What a nanobody needs at the surface of a TrfB repressor domain

The surface the binder covers is mostly helical, with charged, polar and greasy side chains close together. It belongs to the TrfB transcriptional repressor protein domain-containing protein of Xenorhabdus vietnamensis. All structures and binding effects described here are computed, and none has been measured.

Target sequence, possibly a single domain: MKMAQKRQITQDEWERILPAIKARFSDSTTEIGYSVFVKGERQIDVAAQMGVTKQNVGLASKAIWTF

Starting nanobody: QVQLVESGGGSVQAGGSLRLSCAASGSIDNRRAMGWFRQAPGKEREGVAALKTYIGTTYYANSVKGRFTVSLDNAKNTVYLQMNSLKPEDTALYYCAAGDRPSLNVLKPSAYDYWGQGTQVTVSA

The predicted pose of the binder on its target:
């Protein structure tokens, strides 16, 4: 964990923070955060699947991670 | 792979209630979305109710809001559709669906990868 180069959140951690995430962020931002940090999906793949830009995914991911 | 089996359909008079069940083979806590769709003869399949499992949010078509409730029992790998105050226009073949990918609109069929065979709901006046 201290040496994590890849930003990841465990399923248990996600479930604990989810109420706070949902209170602050849209469903689409919350879904992006789950996809990137819990499932470990690449931002470009998430963008393609959701039909949004990679920049949108990047901003949403950063917002979730810094929260 | 996920196999989906619907049950609970039948005939009921207008104003009545039915509860549909969709049993999934495999864990549905790995599915992003579970949804209920319906198709009346001569019409396209339309989204009725859906749930994004990872955030617990439910979505409903305007025509069923306040009357239908979708829910999930993870322990039984089963998703339910409680249908109250049924109307003749609710008559259709009802399908359960599961999707593994993120989607902006979970009431669209394109959000889903796996489909059940359907269960008939008939509402008489």
């Amino acid at each position: 964990m201290k040496m994590a180069q890849k930003r990841q959140i465990t399923q248990d951690e996600w479930e604990r923070i989810l109420p706070a995430i949902k209170a602050r962020f849209s469903d689409s931002t919350t879904e992006i955060g789950y996809s990137v940090f819990v499932k470990g999906e690449r931002q470009i793949d998430v963008a393609a699947q959701m039909g949004v830009t990679k920049q949108n995914v990047g901003l949403a991911s950063k917002a979730i991670w810094t929260f | 792979q996920v196999q989906l089996v619907e049950s609970g359909g039948g005939s009921v008079q207008a104003g009545g209630s039915l509860r549909l069940s969709c049993a999934a083979s495999g864990s549905i806590d790995n599915r992003r979305a579970m949804g209920w769709f319906r198709q009346a003869p001569g019409k396209e399949r339309e989204g009725v109710a859906a749930l994004k499992t990872y955030i617990g949010t439910t979505y409903y078509a305007n025509s069923v809001k306040g009357r239908f409730t979708v829910s999930l029992d993870n322990a039984k790998n089963t998703v339910y559709l409680q249908m109250n105050s049924l109307k003749p226009e609710d008559t259709a073949l009802y399908y359960c669906a599961a999707g593994d990918r993120p989607s902006l609109n979970v009431l669209k069929p394109s959000a889903y990868d796996y489909w059940g065979q359907g269960t008939q709901v008939t509402v008489s006046a």

On the target, the site takes in Q11, W14, E15, L18, K22, D27, S28, T30, E31, Y34, S35, K39, V46, Q49 and M50 in helices, and E41 and V52 in loops. Numbering runs sequentially along each chain, without an antibody scheme. Mutations are always in the nanobody, and each trial is made from the current lead, the best design so far. That is initially the starting nanobody, which cannot be placed reliably on the target, so its residues have no assignable contacts.

1. Q: What does I55→F/Y59→E do? Both positions lie in CDR2, where one side chain becomes aromatic and the other acidic. A: Predicted binding is reduced. The variant's position on the target is also uncertain, so no contact explains the drop.

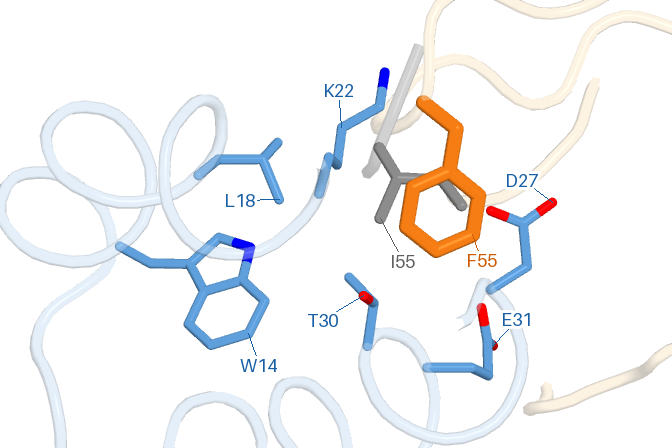
I55→F near target W14, L18, K22 and D27, with the old side chain gray, the new one orange and target residues blue. The close-ups each come from a single predicted structure, whose polar contacts are dashed; the text follows the consensus of the predictions, so the two can differ.

2. Q: How does R32→A/Y59→N/P102→N fare, removing a charge from CDR1, a ring from CDR2 and a proline from CDR3? A: It is inferior by the score, and its placement stays unresolved. Losing proline may loosen CDR3, but the three effects cannot be separated.

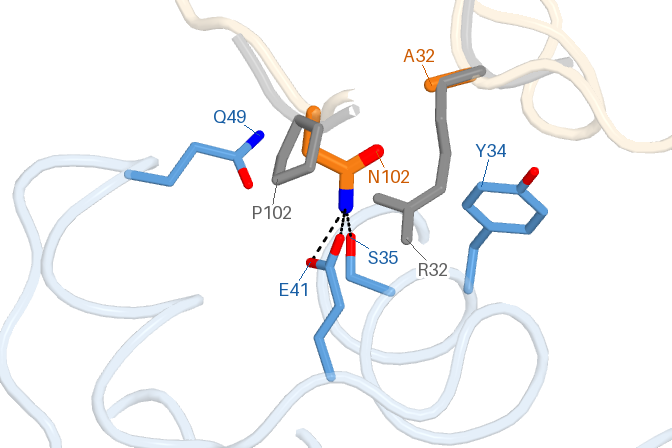
P102→N and R32→A, superimposed beside target Y34, S35, E41 and Q49.

3. Q: What about K52→N alone, which trades a long, positive CDR2 side chain for a short, neutral amide? A: Predicted binding is reduced. Lysine's charge or reach may be useful, although without a dependable model of the complex that is only an inference.

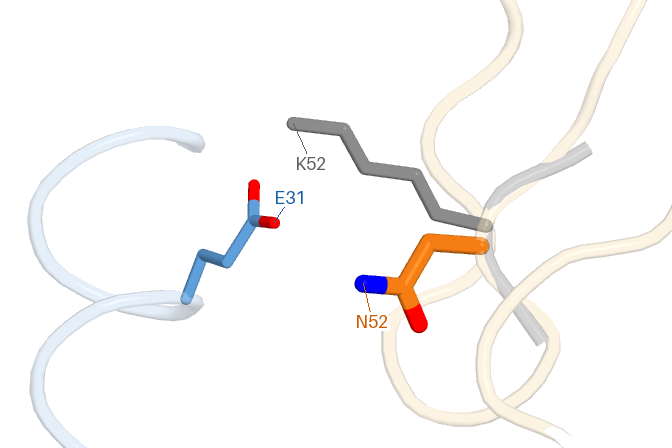
K52→N beside target E31.

4. Q: Y54→V/I55→Y moves the aromatic ring one place along CDR2 and leaves a branched side chain behind. What follows? A: The variant is inferior by the score. No trustworthy arrangement emerges to show which mutation is responsible.

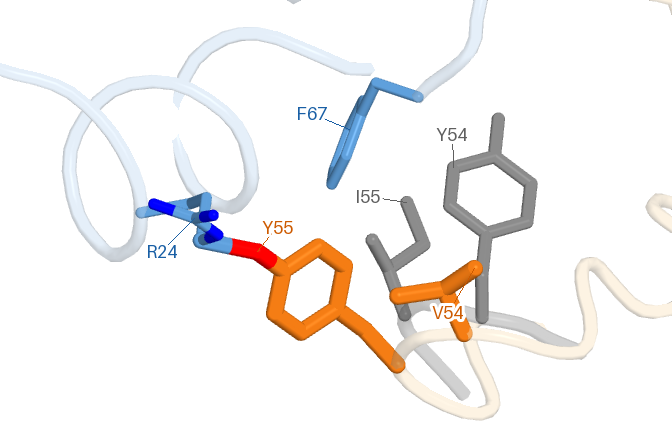
I55→Y and Y54→V, superimposed near target R24 and F67.

5. Q: What happens with Y54→I/S103→H/L104→W, which takes a ring out of CDR2 and puts two into CDR3? A: Predicted binding is reduced, and the docking remains doubtful. Side-chain shape changes at three places at once, so the cause is open.

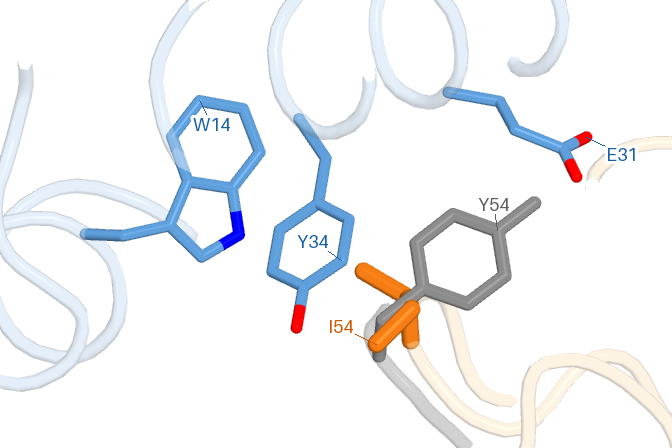
Y54→I with target W14, E31 and Y34.

6. Q: Y59→W/S103→G enlarges a CDR2 ring and strips a side chain from CDR3. How does it compare? A: It is inferior by the score. Glycine can make a loop costlier to hold still, but there are no reliable contacts to test that idea against.

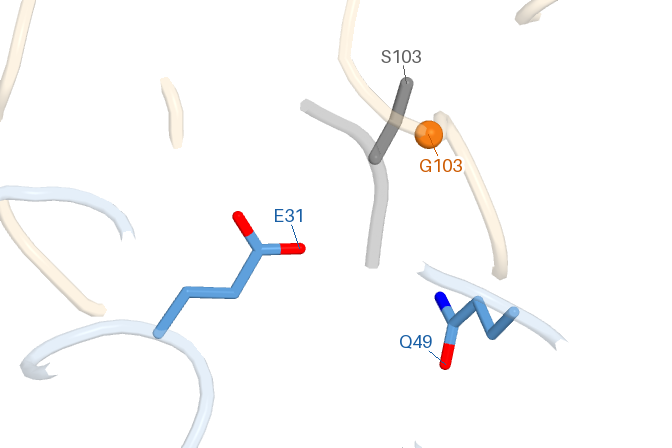
S103→G near target E31 and Q49.

7. Q: What comes of I55→V/Y59→N/R101→I, shrinking two CDR2 residues and replacing a CDR3 charge with hydrocarbon? A: Predicted binding is reduced. The nanobody still has no settled position, and no single mutation can be blamed.

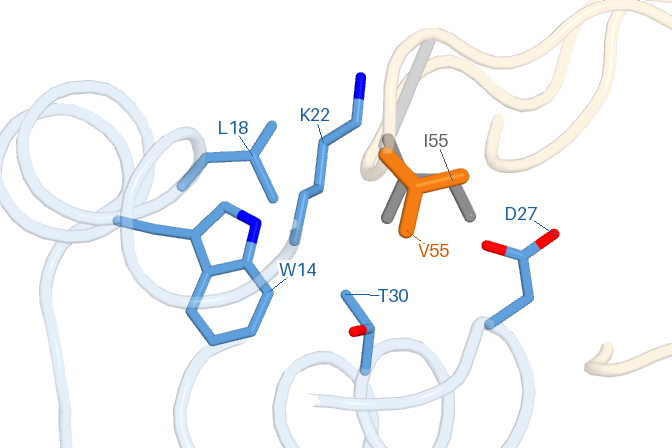
I55→V among target W14, L18, K22, D27 and T30.

8. Q: In CDR1, R32→H swaps arginine for a shorter, mostly neutral ring. What is the effect? A: By the score, the variant is inferior. Its placement is uncertain, but as a lone mutation it suggests that arginine's length or charge matters.

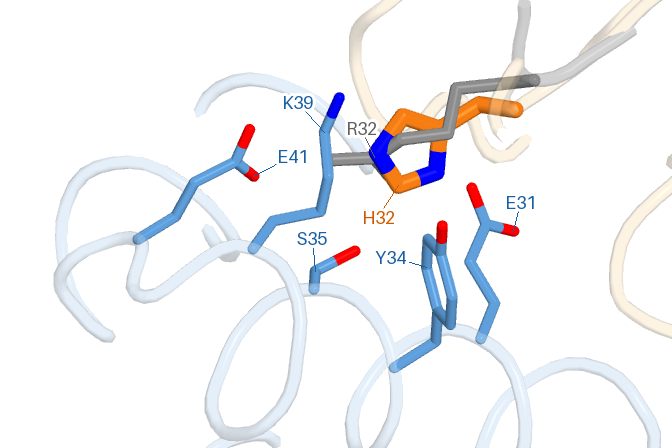
R32→H with target E31, Y34, S35, K39 and E41.

9. Q: And R32→E, which reverses the charge at that position? A: Predicted binding is reduced, again without a well-defined complex. Both single replacements give up a full positive charge, which would fit a preference for pairing with the target's acidic residues.

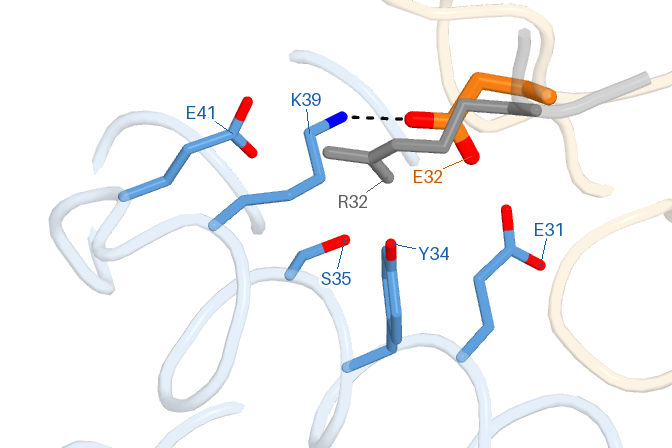
R32→E with target E31, Y34, S35, K39 and E41.

10. Q: What does T57→D/Y59→N/S103→F bring, with an acid and an amide in CDR2 and a ring in CDR3? A: The result is inferior by the score, and unexplained by contacts. Y59→N has now appeared in three inferior variants, but never alone. The current lead is still the starting nanobody.

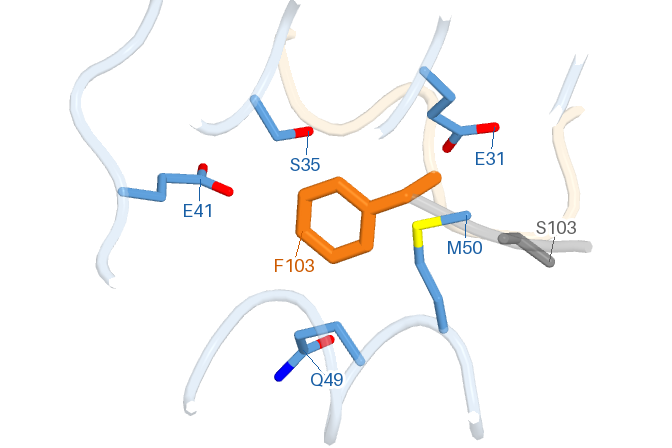
S103→F near target E31, S35, E41, Q49 and M50.

11. Q: Y54→F removes just a hydroxyl from a CDR2 ring that has no assignable partner. What does that do? A: Predicted binding is improved, and the nanobody takes up a defined position. F54 rests against target E31 and Y34, and a backbone hydrogen bond links it to target W14. Tyrosine has the same backbone, so the gain more likely comes from sparing the hydroxyl a cramped or water-poor spot. The valine and isoleucine tried here lacked the ring too, and came with other mutations. This variant becomes the current lead.

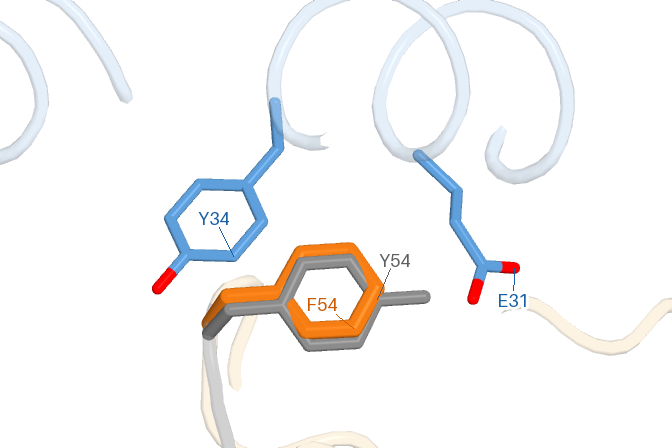
Y54→F beside target E31 and Y34.

12. Q: What happens with K52→H/L104→W? In CDR2, K52 forms a salt bridge with target E31, while L104 in CDR3 lies against target M50 and V52. A: Predicted binding is sharply reduced, and the complex loses its definition. Histidine probably cannot sustain the salt bridge, and tryptophan may be too bulky where leucine fits. Either could account for the loss.

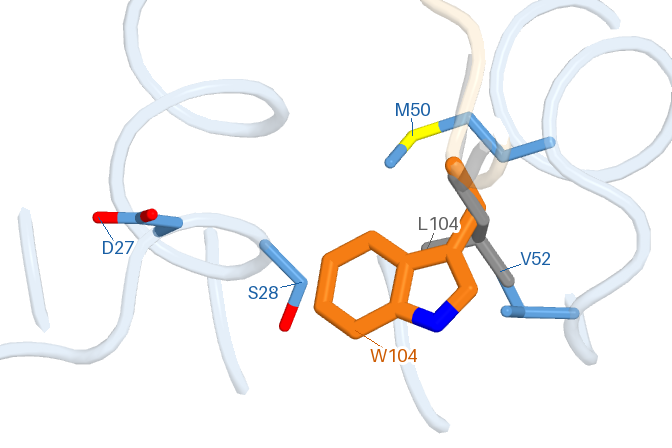
L104→W, superimposed near target D27, S28, M50 and V52.

13. Q: How does T57→Q/R101→L compare, given that T57 in CDR2 touches target D27 and R101 in CDR3 touches target Q49? A: It is inferior by the score, with no dependable placement. Glutamine may be too long for the space beside D27, though the leucine could also contribute.

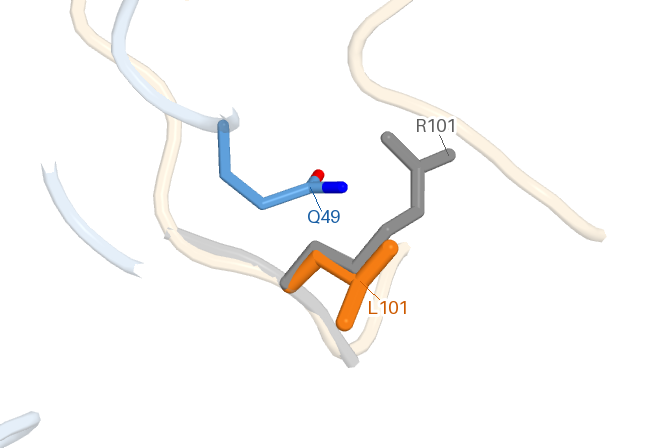
R101→L beside target Q49.

14. Q: What follows from R32→N/I55→Y/R101→Y? R32 leans on target Y34, hydrogen-bonds to S35 and forms a salt bridge with E41. I55 nestles among target L18, D27 and T30, with a backbone hydrogen bond to K22, and R101 meets target Q49. A: Predicted binding is greatly reduced, and the docking becomes uncertain. Asparagine cannot make the salt bridge, and tyrosine may overfill the space at 55. Both ideas fit the earlier trials, but neither is isolated here.

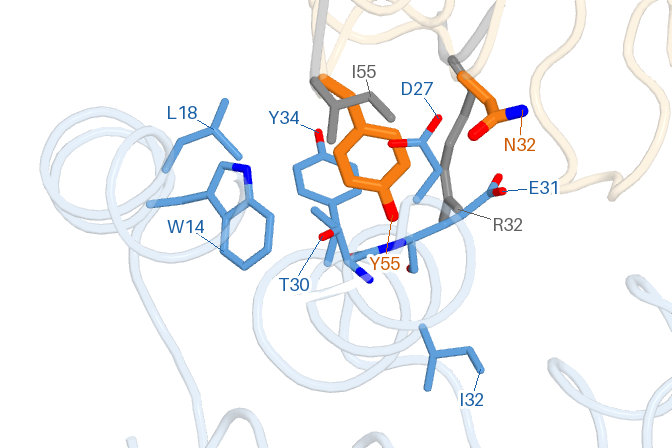
I55→Y and R32→N, superimposed near target W14, L18, D27, T30, E31 and Y34.

15. Q: What does G56→R/T57→S/S103→A do? In CDR2, G56 has no steady partner and T57 touches target D27. In CDR3, S103 makes a backbone hydrogen bond to target E31. A: Predicted binding is greatly improved. R56 forms a salt bridge with target E15 and lies along L18, while S57 hydrogen-bonds to target K22 and D27. A103 keeps the backbone bond, though the nanobody's P102 loses touch with E31. Arginine suits an acid next to a greasy patch, since it has a charged tip on a hydrocarbon stem, and the smaller serine may aim its hydroxyl more freely. The credit belongs to the set, and all three mutations pass into the current lead.

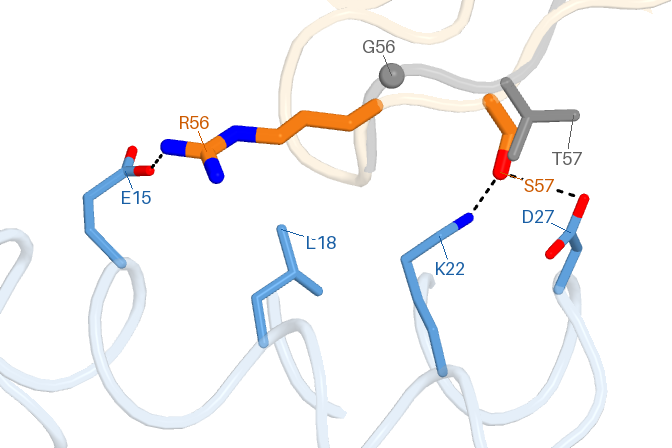
T57→S and G56→R with target E15, L18, K22 and D27.

16. Q: What about S57→I/Y59→F/R101→Q? S57 hydrogen-bonds to target K22 and D27, Y59 also bonds to D27, and R101 only grazes target Q49. A: The variant is far inferior by the score and can no longer be placed reliably. Two hydroxyls vanish beside D27, probably leaving its charge poorly satisfied. The same tyrosine-to-phenylalanine swap that helps at 54 here removes a bonding group, although its own share of the loss is unknown.

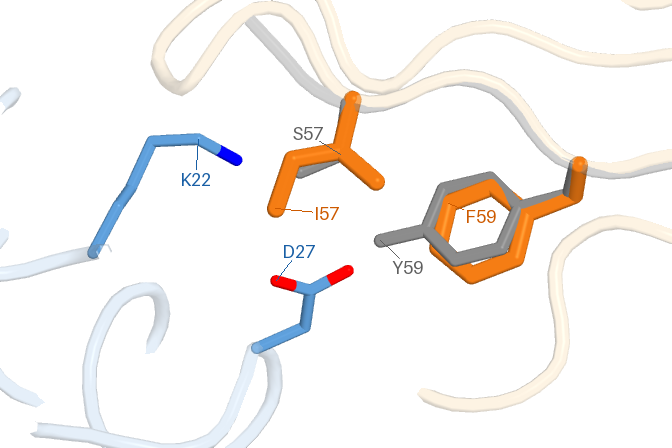
S57→I and Y59→F, superimposed beside target K22 and D27.

17. Q: How does K52→R/T53→V fare in CDR2, where K52 lies against target E31 in a salt bridge and T53 has no lasting target contact? A: Predicted binding is improved. Yet R52 only brushes E31, and V53 makes no steady contact. The gains appear elsewhere: the nanobody's R32 adds a salt bridge with target E31, N30 a hydrogen bond to target K39, and R56 a backbone hydrogen bond to target K22. Meanwhile F54 loses its contact with E31, and A103 its backbone bond. The pair may act indirectly by reseating the loops, and both mutations join the current lead.

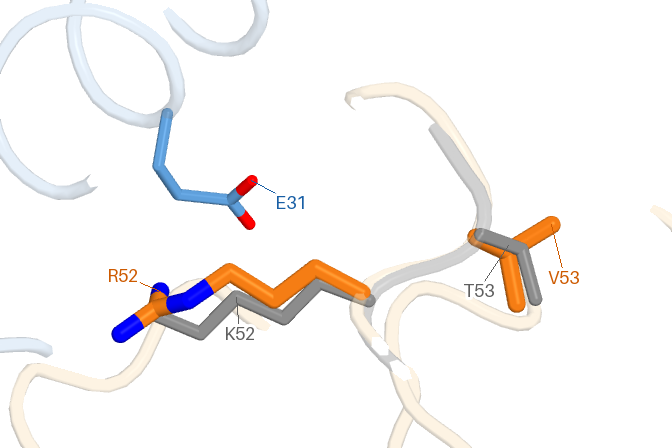
K52→R and T53→V near target E31.

18. Q: What comes of R56→H/Y59→R/R101→G? R56 pairs with target E15, lies along L18 and has a backbone bond to K22. Y59 touches and hydrogen-bonds to target D27, and R101 skims target Q49. A: Predicted binding is essentially unchanged, so the current lead stays. H56 keeps the L18 and K22 contacts but not the salt bridge. R59 and G101 have no steady partners, and S57 loses its bond to K22. However, R52 now touches target D27 and forms a salt bridge with E31, which may offset these losses.

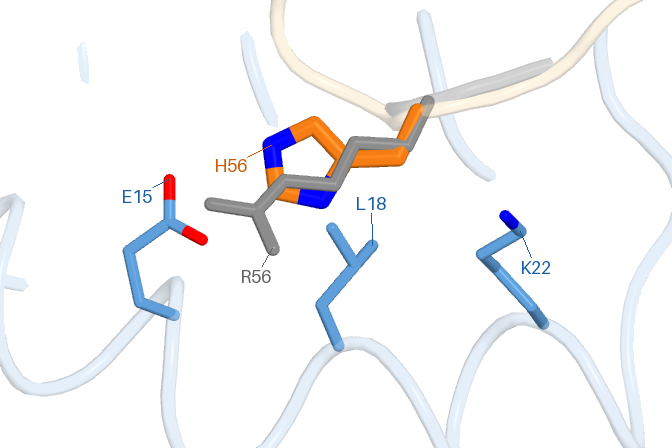
R56→H with target E15, L18 and K22.

The best design overall comes from trial 17 and carries K52→R/T53→V/Y54→F/G56→R/T57→S/S103→A. Its predicted binding is greatly improved over the start, and its interface is modelled with confidence.

Final nanobody: QVQLVESGGGSVQAGGSLRLSCAASGSIDNRRAMGWFRQAPGKEREGVAALRVFIRSTYYANSVKGRFTVSLDNAKNTVYLQMNSLKPEDTALYYCAAGDRPALNVLKPSAYDYWGQGTQVTVSA

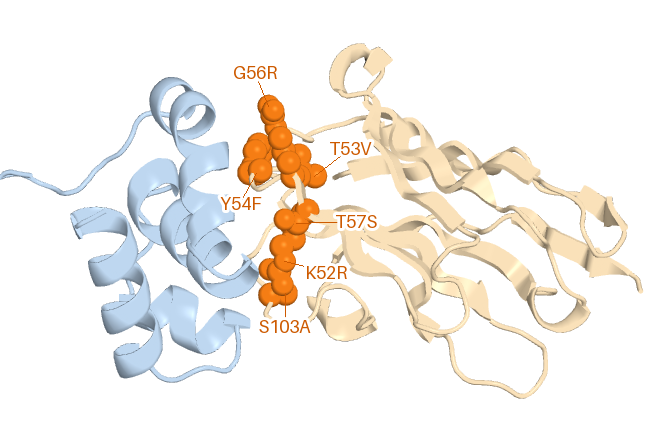
The whole final complex, with the target pale blue, the nanobody pale orange and the side chains that differ from the start as orange spheres.

What does this target want from a binder? The predictions favor an interface carried mainly by CDR2. Position 54 favors an aromatic ring without a hydroxyl, lying against target Y34, and this is the only gain traced to a single mutation. Position 55 suits isoleucine, fitted among target L18, D27, T30 and E31. Arginine at 56 reaches target E15 and L18, serine at 57 bonds to target K22 and D27, and tyrosine at 59 adds another bond to D27. The contacts of 56 and 59 appear partly replaceable when others compensate. Position 52 seems to prefer a long, positive side chain near target E31.

In CDR1, the predictions favor arginine at 32, pairing with target E31 and E41 and bonding to S35, with N30 reaching target K39. In CDR3, P102 and L104 supply compact nonpolar surfaces against target Q49, M50 and V52, while R101 makes little contact.

They argue against removing the positive charge at 32 or 52. On the weaker evidence of combined mutations, they also discourage large rings at 55 or 104, bigger side chains at 57, and stripping both hydroxyls from beside target D27.